The target was a cyclophilin-like fold protein from an uncultured Cohaesibacter species, possibly one domain of a longer chain. Its site consisted mostly of strands and loops, mixing aromatic, small and polar residues.

Target sequence: MANETRITLTVRDAVINAVLDDSSTSGDLLSRLPLTLDLQGYEFDFCGVMPVALAYDESEATVGWKDGDIAFGPGANWFTILYGGQEQSGSSGPLVKFGRITDPLSRLDQLPRSISVTINRAD

Starting minibinder, 66 residues: MSEKFRKAVEEAIKENREEVLEILRERYEEFKENFPKLKGFTLKIGGEEFEVSPLDVEGALYLYEQ

Co-folded model of the target and the binder:
């Protein structure tokens, strides 16, 4: 089991718990916290654009995801929370999965379609 | 991407429908330039309309490259 770093995703008054792995991508994101991103909700994900590219190992950009994954998309600097579609994820392009939501994913269903998320370390 | 959208894209690839590829490329660039103002796209393939996300468009482009 790798060391995981606890983070929070805060949307207005909702606080959603997540963890990041110990990859270089995770370390880069952590070094930039606190960070606020605008995300748009779609059928399978909340997606937004990072203001700068995150570091990543090319071998970690892989096809497929599990519901709950937090990922970086190098093609357009996507930051995405993948809350659905894992059974269809094999036909999507590669993403760097570097974290996951640890709360029930149904909490994401309660959010508006356009959100401003503040990402920070949890203690 | 949804199974219905994926199948529509795969059929477009098989039929060499270059207009679909051009639309996908245009929408991908448009979305990258206009995020977060664009909330998604409606794409028409074979007379059927699909509501797609940026990741769906990127995935479709990935399929064209295979």
């Amino acid at each position: 089991m790798a060391n995981e770093t606890r983070i929070t995703l805060t949307v207005r008054d909702a606080v959603i718990n997540a963890v990041l792995d110990d990859s270089s991508t995770s370390g880069d994101l952590l070094s930039r916290l606190p960070l606020t991103l605008d995300l748009q909700g779609y059928e399978f994900d909340f997606c937004g654009v990072m203001p700068v590219a995150l570091a990543y190992d090319e071998s970690e950009a892989t096809v497929g995801w599990k519901d709950g994954d937090i990922a970086f998309g190098p093609g357009a600097n996507w930051f995405t929370i993948l809350y659905g579609g894992q059974e269809q994820s094999g036909s999507s392009g590669p993403l760097v999965k570097f974290g996951r939501i640890t709360d029930p994913l149904s909490r994401l269903d309660q959010l508006p379609r356009s959100i401003s998320v503040t990402i920070n370390r949890a203690d | 991407m949804s199974e219905k959208f994926r199948k529509a894209v795969e059929e477009a690839i098989k039929e060499n429908r270059e207009e679909v590829l051009e639309i996908l490329r245009e929408r991908y660039e448009e979305f990258k330039e206009n995020f977060p103002k664009l909330k998604g796209f409606t794409l028409k393939i074979g007379g059927e309309e699909f509501e797609v996300s940026p990741l769906d468009v990127e995935g479709a482009l990935y399929l064209y490259e295979q």

All structures and binding outcomes described here were computed; none was measured. Each variant was made from the best design so far, called the baseline, and compared with it.

The binder loop change G40S was predicted to boost binding and entered the baseline. Glycine had grazed target Y42, whereas serine made no lasting contact. Elsewhere, binder Y28 gained a hydrogen bond to target W78, binder F35 reached that same ring, and the backbone of binder K39 bonded to target Y42. Serine, being less flexible, may have helped indirectly by shaping the loop.

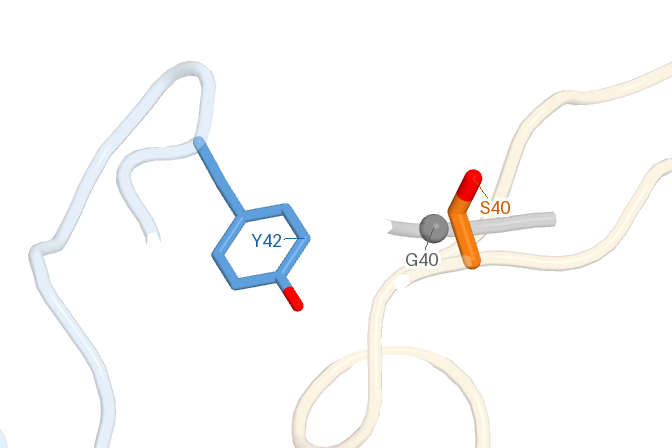
Binder change G40S near target Y42, with the old side chain gray, the new one orange and target residues blue. Here and below, any dashes link polar atoms that lie close in one sampled model; the text goes by what most predictions agree on, which may be fewer bonds.

F35N, in a binder loop, was predicted to diminish binding sharply. Phenylalanine had lain across target Q40, C47, G48, V49 and W78, while asparagine retained only V49. A small polar amide was probably a poor cover for so broad a patch.

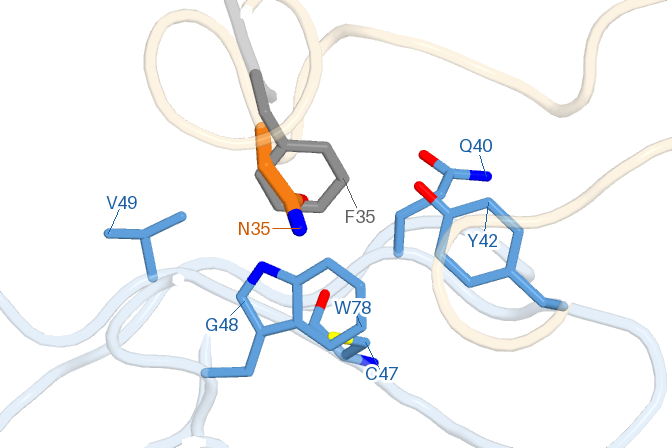
Binder change F35N with target Q40, Y42, C47, G48, V49 and W78.

The calculation strongly disfavored P54F, in the binder's third helix. Proline had nestled against target Y42 and W78, and the variant could not be placed reliably. The space beside those rings may have suited only a compact residue.

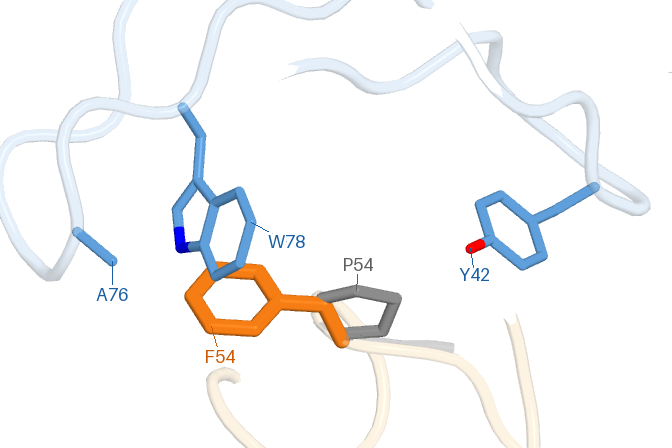
Binder change P54F, laid onto the baseline pose, with target Y42, A76 and W78.

Together, F35Y, L55F and Y62F were predicted to be very damaging. Besides the patch under binder F35, they involved binder L55, which had rested on target W78, T80 and L95, and binder Y62, which had covered target V63, G93 and P94. No dependable pose emerged, and no single change could be blamed.

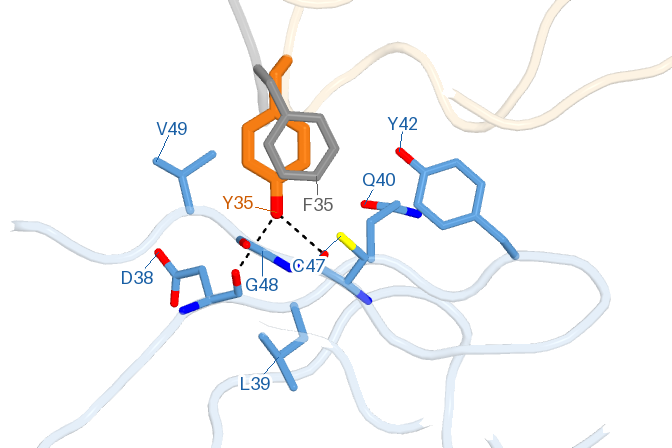
Binder change F35Y with target D38, L39, Q40, Y42, C47, G48 and V49.

Y62V, in the third helix, was heavily disfavored by the calculation. Valine held none of tyrosine's contacts with target V63, G93 and P94, presumably for lack of reach. New hydrogen bonds from the binder's N-terminal backbone to target Q88 and S91 did not compensate.

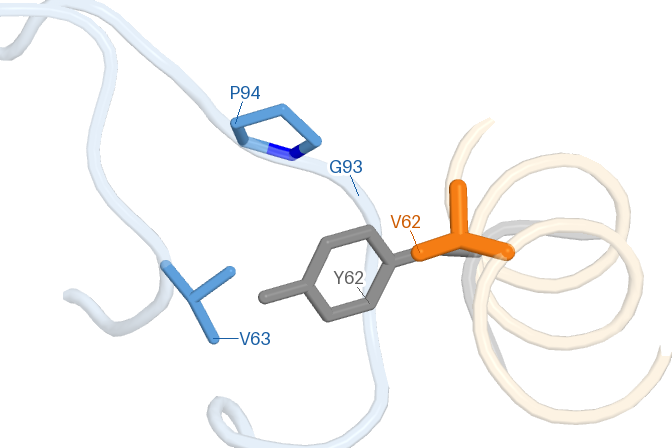
Binder change Y62V with target V63, G93 and P94.

The combination of S2T, F31M and F41K was predicted to be advantageous, and all three joined G40S in the baseline. Binder T2 settled against target E43 and F44, which serine had only brushed. Neither phenylalanine had made steady contact, but binder M31 now grazed target W78, and binder K41 lay against target Y42 while hydrogen-bonding to the backbone of target G41. This variant alone could not apportion the credit.

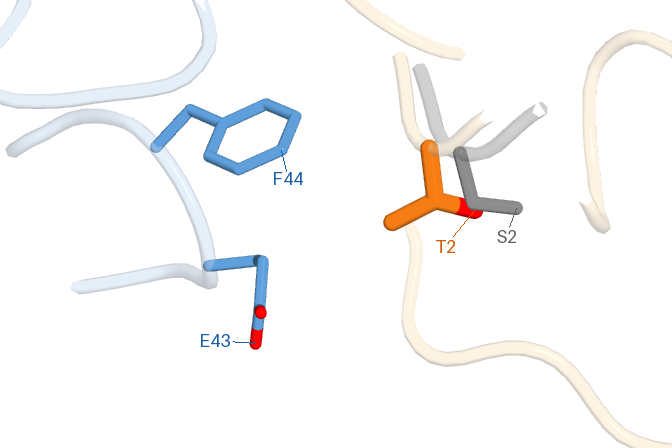
Binder change S2T with target E43 and F44.

In the binder's second helix, K32N was predicted to diminish binding greatly. Lysine had leaned on target A76, whereas asparagine only skimmed A76 and W78, and binder Y28 lost its hydrogen bond to target W78. Lysine's long hydrocarbon stem probably supplied packing that the shorter amide could not.

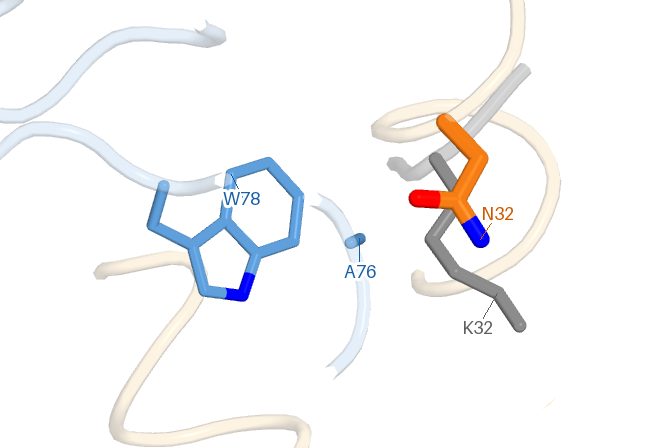
Binder change K32N with target A76 and W78.

S53F, just before the third helix, was predicted to be severely damaging. Serine had sat against target Y42, and with phenylalanine the binder found no reliable placement. Crowding was a plausible cause.

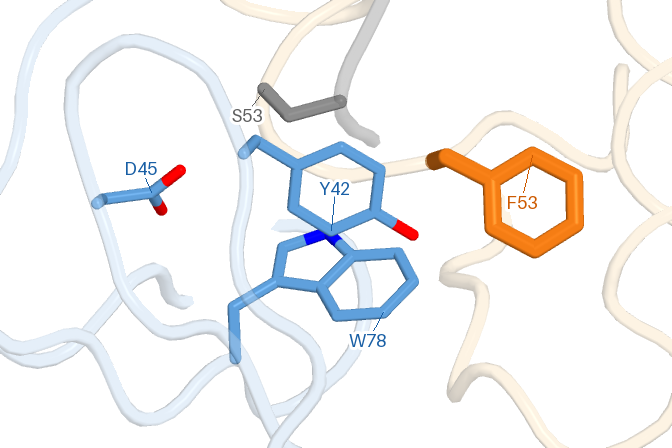
Binder change S53F, laid onto the baseline pose, with target Y42, D45 and W78.

At the same position, S53D was strongly disfavored by the calculation. The binder adopted a different pose, in which aspartate left target Y42, touched target S92 and hydrogen-bonded to the backbone of target G93. A negative charge may have been unwelcome near the acidic target residues E43 and D45. Both substitutions suggested a need for something small and neutral.

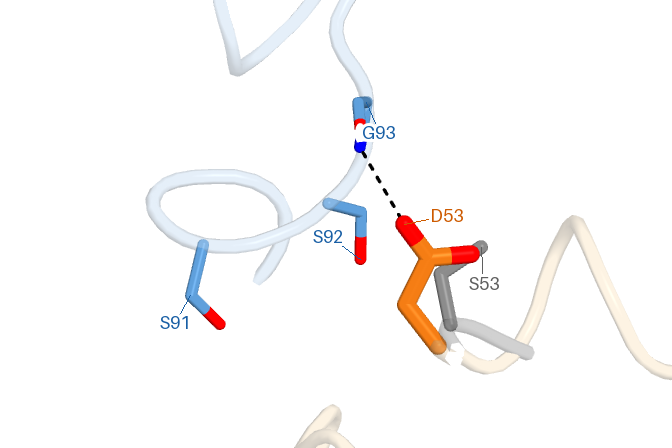
Binder change S53D, with the old binder laid onto the new pose, beside target S91, S92 and G93.

K41F, which restored the starting loop residue, was predicted to diminish binding substantially. The bond to the target G41 backbone and the packing against target Y42 both vanished. This isolated lysine's contribution, which likely came from pairing a hydrogen-bonding amine with a stem that can lie along an aromatic ring.

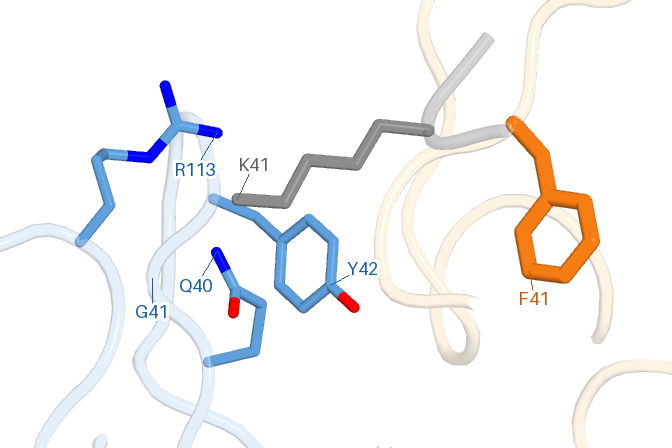
Binder change K41F with target Q40, G41, Y42 and R113.

A variant bearing K41L, Y62T and L63Q was predicted to be highly damaging. In the baseline, binder K41 had engaged target G41 and Y42, binder Y62 had covered target V63, G93 and P94, and binder L63 had touched target S91. The new pose was uncertain. Losing the amine and the ring echoed earlier single changes, though the effects could not be separated.

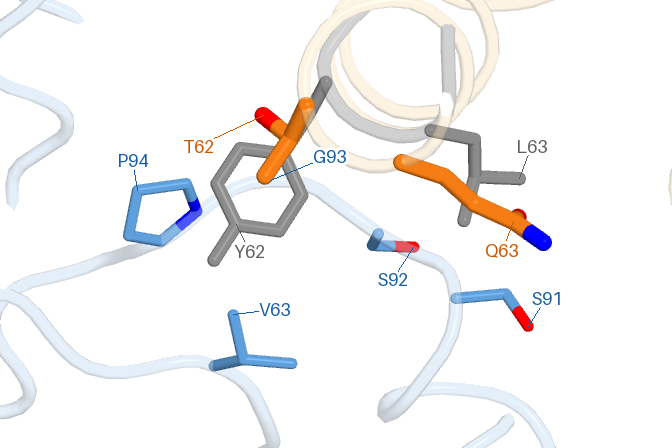
Binder changes Y62T and L63Q with target V63, S91, S92, G93 and P94.

M1F, S53L and L63Y were, as a group, heavily disfavored by the calculation. The backbone of binder M1 had bonded to target S92, while the serine and leucine had touched target Y42 and S91, respectively. No trustworthy complex was obtained. Extra bulk at binder position 53 was a possible cause, but it was not isolated.

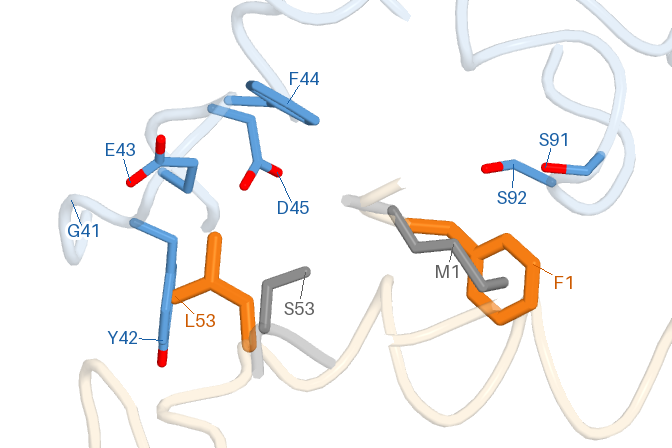
Binder changes M1F and S53L, laid onto the baseline pose, with target G41 to D45, S91 and S92.

Y28F, in the second helix, was predicted to diminish binding. The ring still rested on target W78, but its hydrogen bond to that residue disappeared with the hydroxyl. Binder E58 gained a bond to target W78, apparently an inadequate substitute.

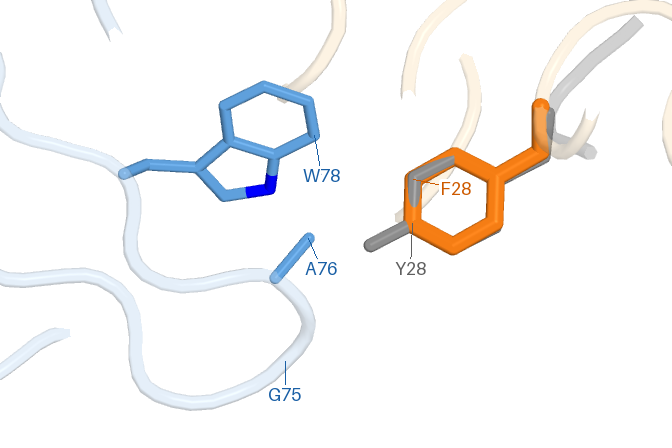
Binder change Y28F with target G75, A76 and W78.

Combining M1H, P54A and G59Q was predicted to be very damaging. Binder M1 had bonded to target S92 through its backbone, binder P54 had fitted against target Y42, C47 and W78, and binder G59 had grazed target S91 and G93. The variant had no well-defined pose. Loss of proline's rigid ring or crowding by glutamine might have contributed.

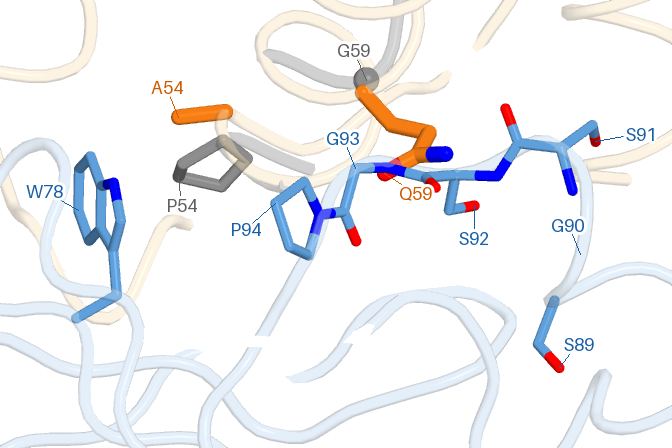
Binder changes P54A and G59Q, laid onto the baseline pose, with target W78 and S89 to P94.

T2S, R6K and F35Y together were predicted to be tolerated, scarcely altering the outcome, and were not carried forward. Serine loosened the contact with target E43 and F44, while lysine touched target S91 as arginine had. Tyrosine kept most of phenylalanine's packing and added hydrogen bonds to target Y42 and the target C47 backbone. Either ring seemed to fit, although gains and losses among the changes may have cancelled.

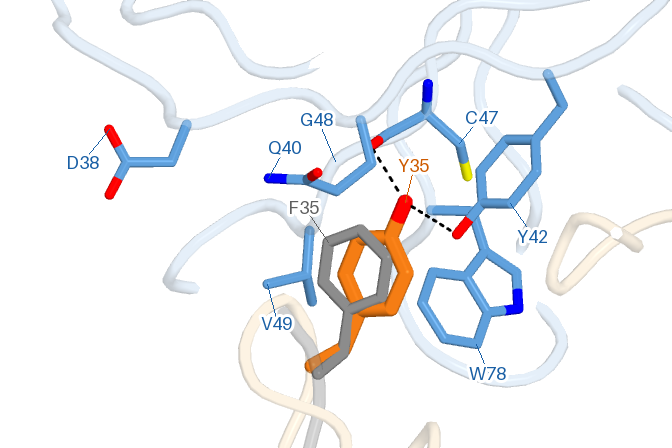
Binder change F35Y with target D38, Q40, Y42, C47, G48, V49 and W78.

The set M1N, T2I and K41Y was strongly disfavored by the calculation. The backbone bond from binder position 1 moved from target S92 to E43, and isoleucine met target F44 and Q88 instead of E43 and F44. Tyrosine kept neither of lysine's contacts with target G41 and Y42. That loss resembled K41F, but the rearranged N-terminal contacts may also have mattered.

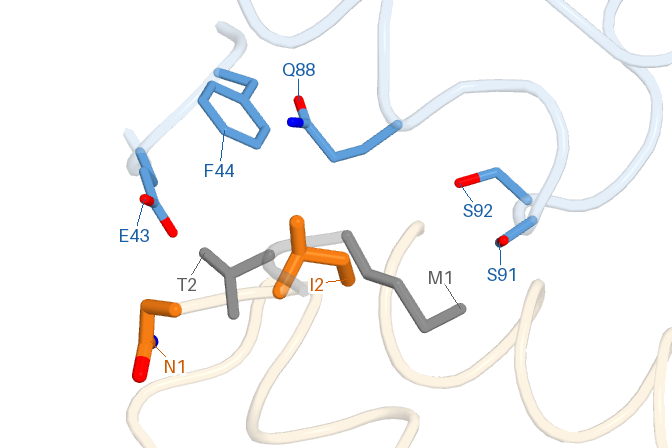
Binder changes T2I and M1N with target E43, F44, Q88, S91 and S92.

M31F, F35R and L38Y were jointly predicted to diminish binding greatly. Binder position 31 lost its faint contact with target W78, and binder position 38 still only grazed target Y42. Arginine merely brushed target Q40, abandoning the patch that phenylalanine had covered. By analogy with F35N, this was the likeliest cause, though it was not tested alone.

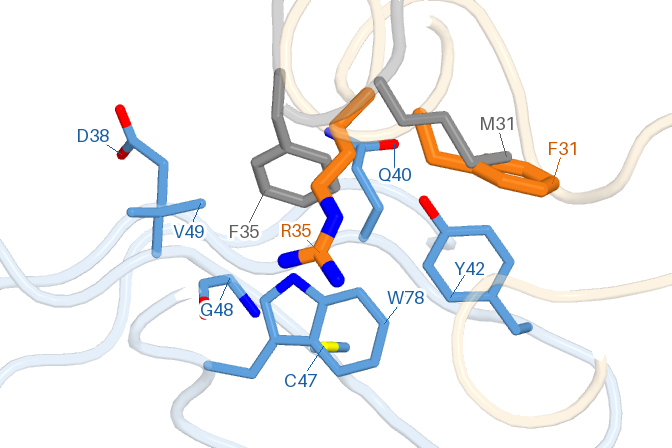
Binder changes F35R and M31F with target D38, Q40, Y42, C47, G48, V49 and W78.

The best design carried S2T, F31M, G40S and F41K. The calculation favored it over the start by a wide margin and modelled its interface with confidence.

Final sequence: MTEKFRKAVEEAIKENREEVLEILRERYEEMKENFPKLKSKTLKIGGEEFEVSPLDVEGALYLYEQ

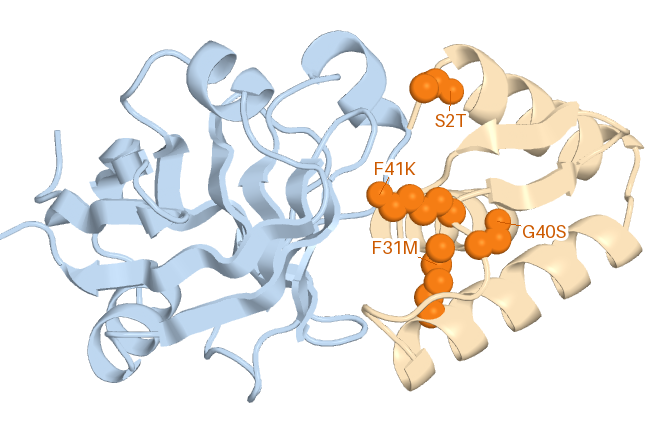
The final complex, with the target pale blue, the binder pale orange and side chains that differ from the start as orange spheres.

The predictions favored a binder built around target Y42 and W78. The preferred binder residues were an aromatic ring at 35 over target Q40 and C47 to V49, a small neutral serine at 53, and a compact proline at 54 against both target rings. Lysine at binder position 41 and tyrosine at 28 each combined packing with a hydrogen bond, to the target G41 backbone and target W78, respectively. Reach seemed important for binder K32 against target A76 and for binder Y62 against target V63, G93 and P94, while serine was preferred to glycine at binder position 40. The predictions argued against asparagine or arginine at binder position 35, bulk at 53 or 54, negative charge at 53, shorter side chains at 32 or 62, an aromatic ring at 41, and removal of the hydroxyl at 28.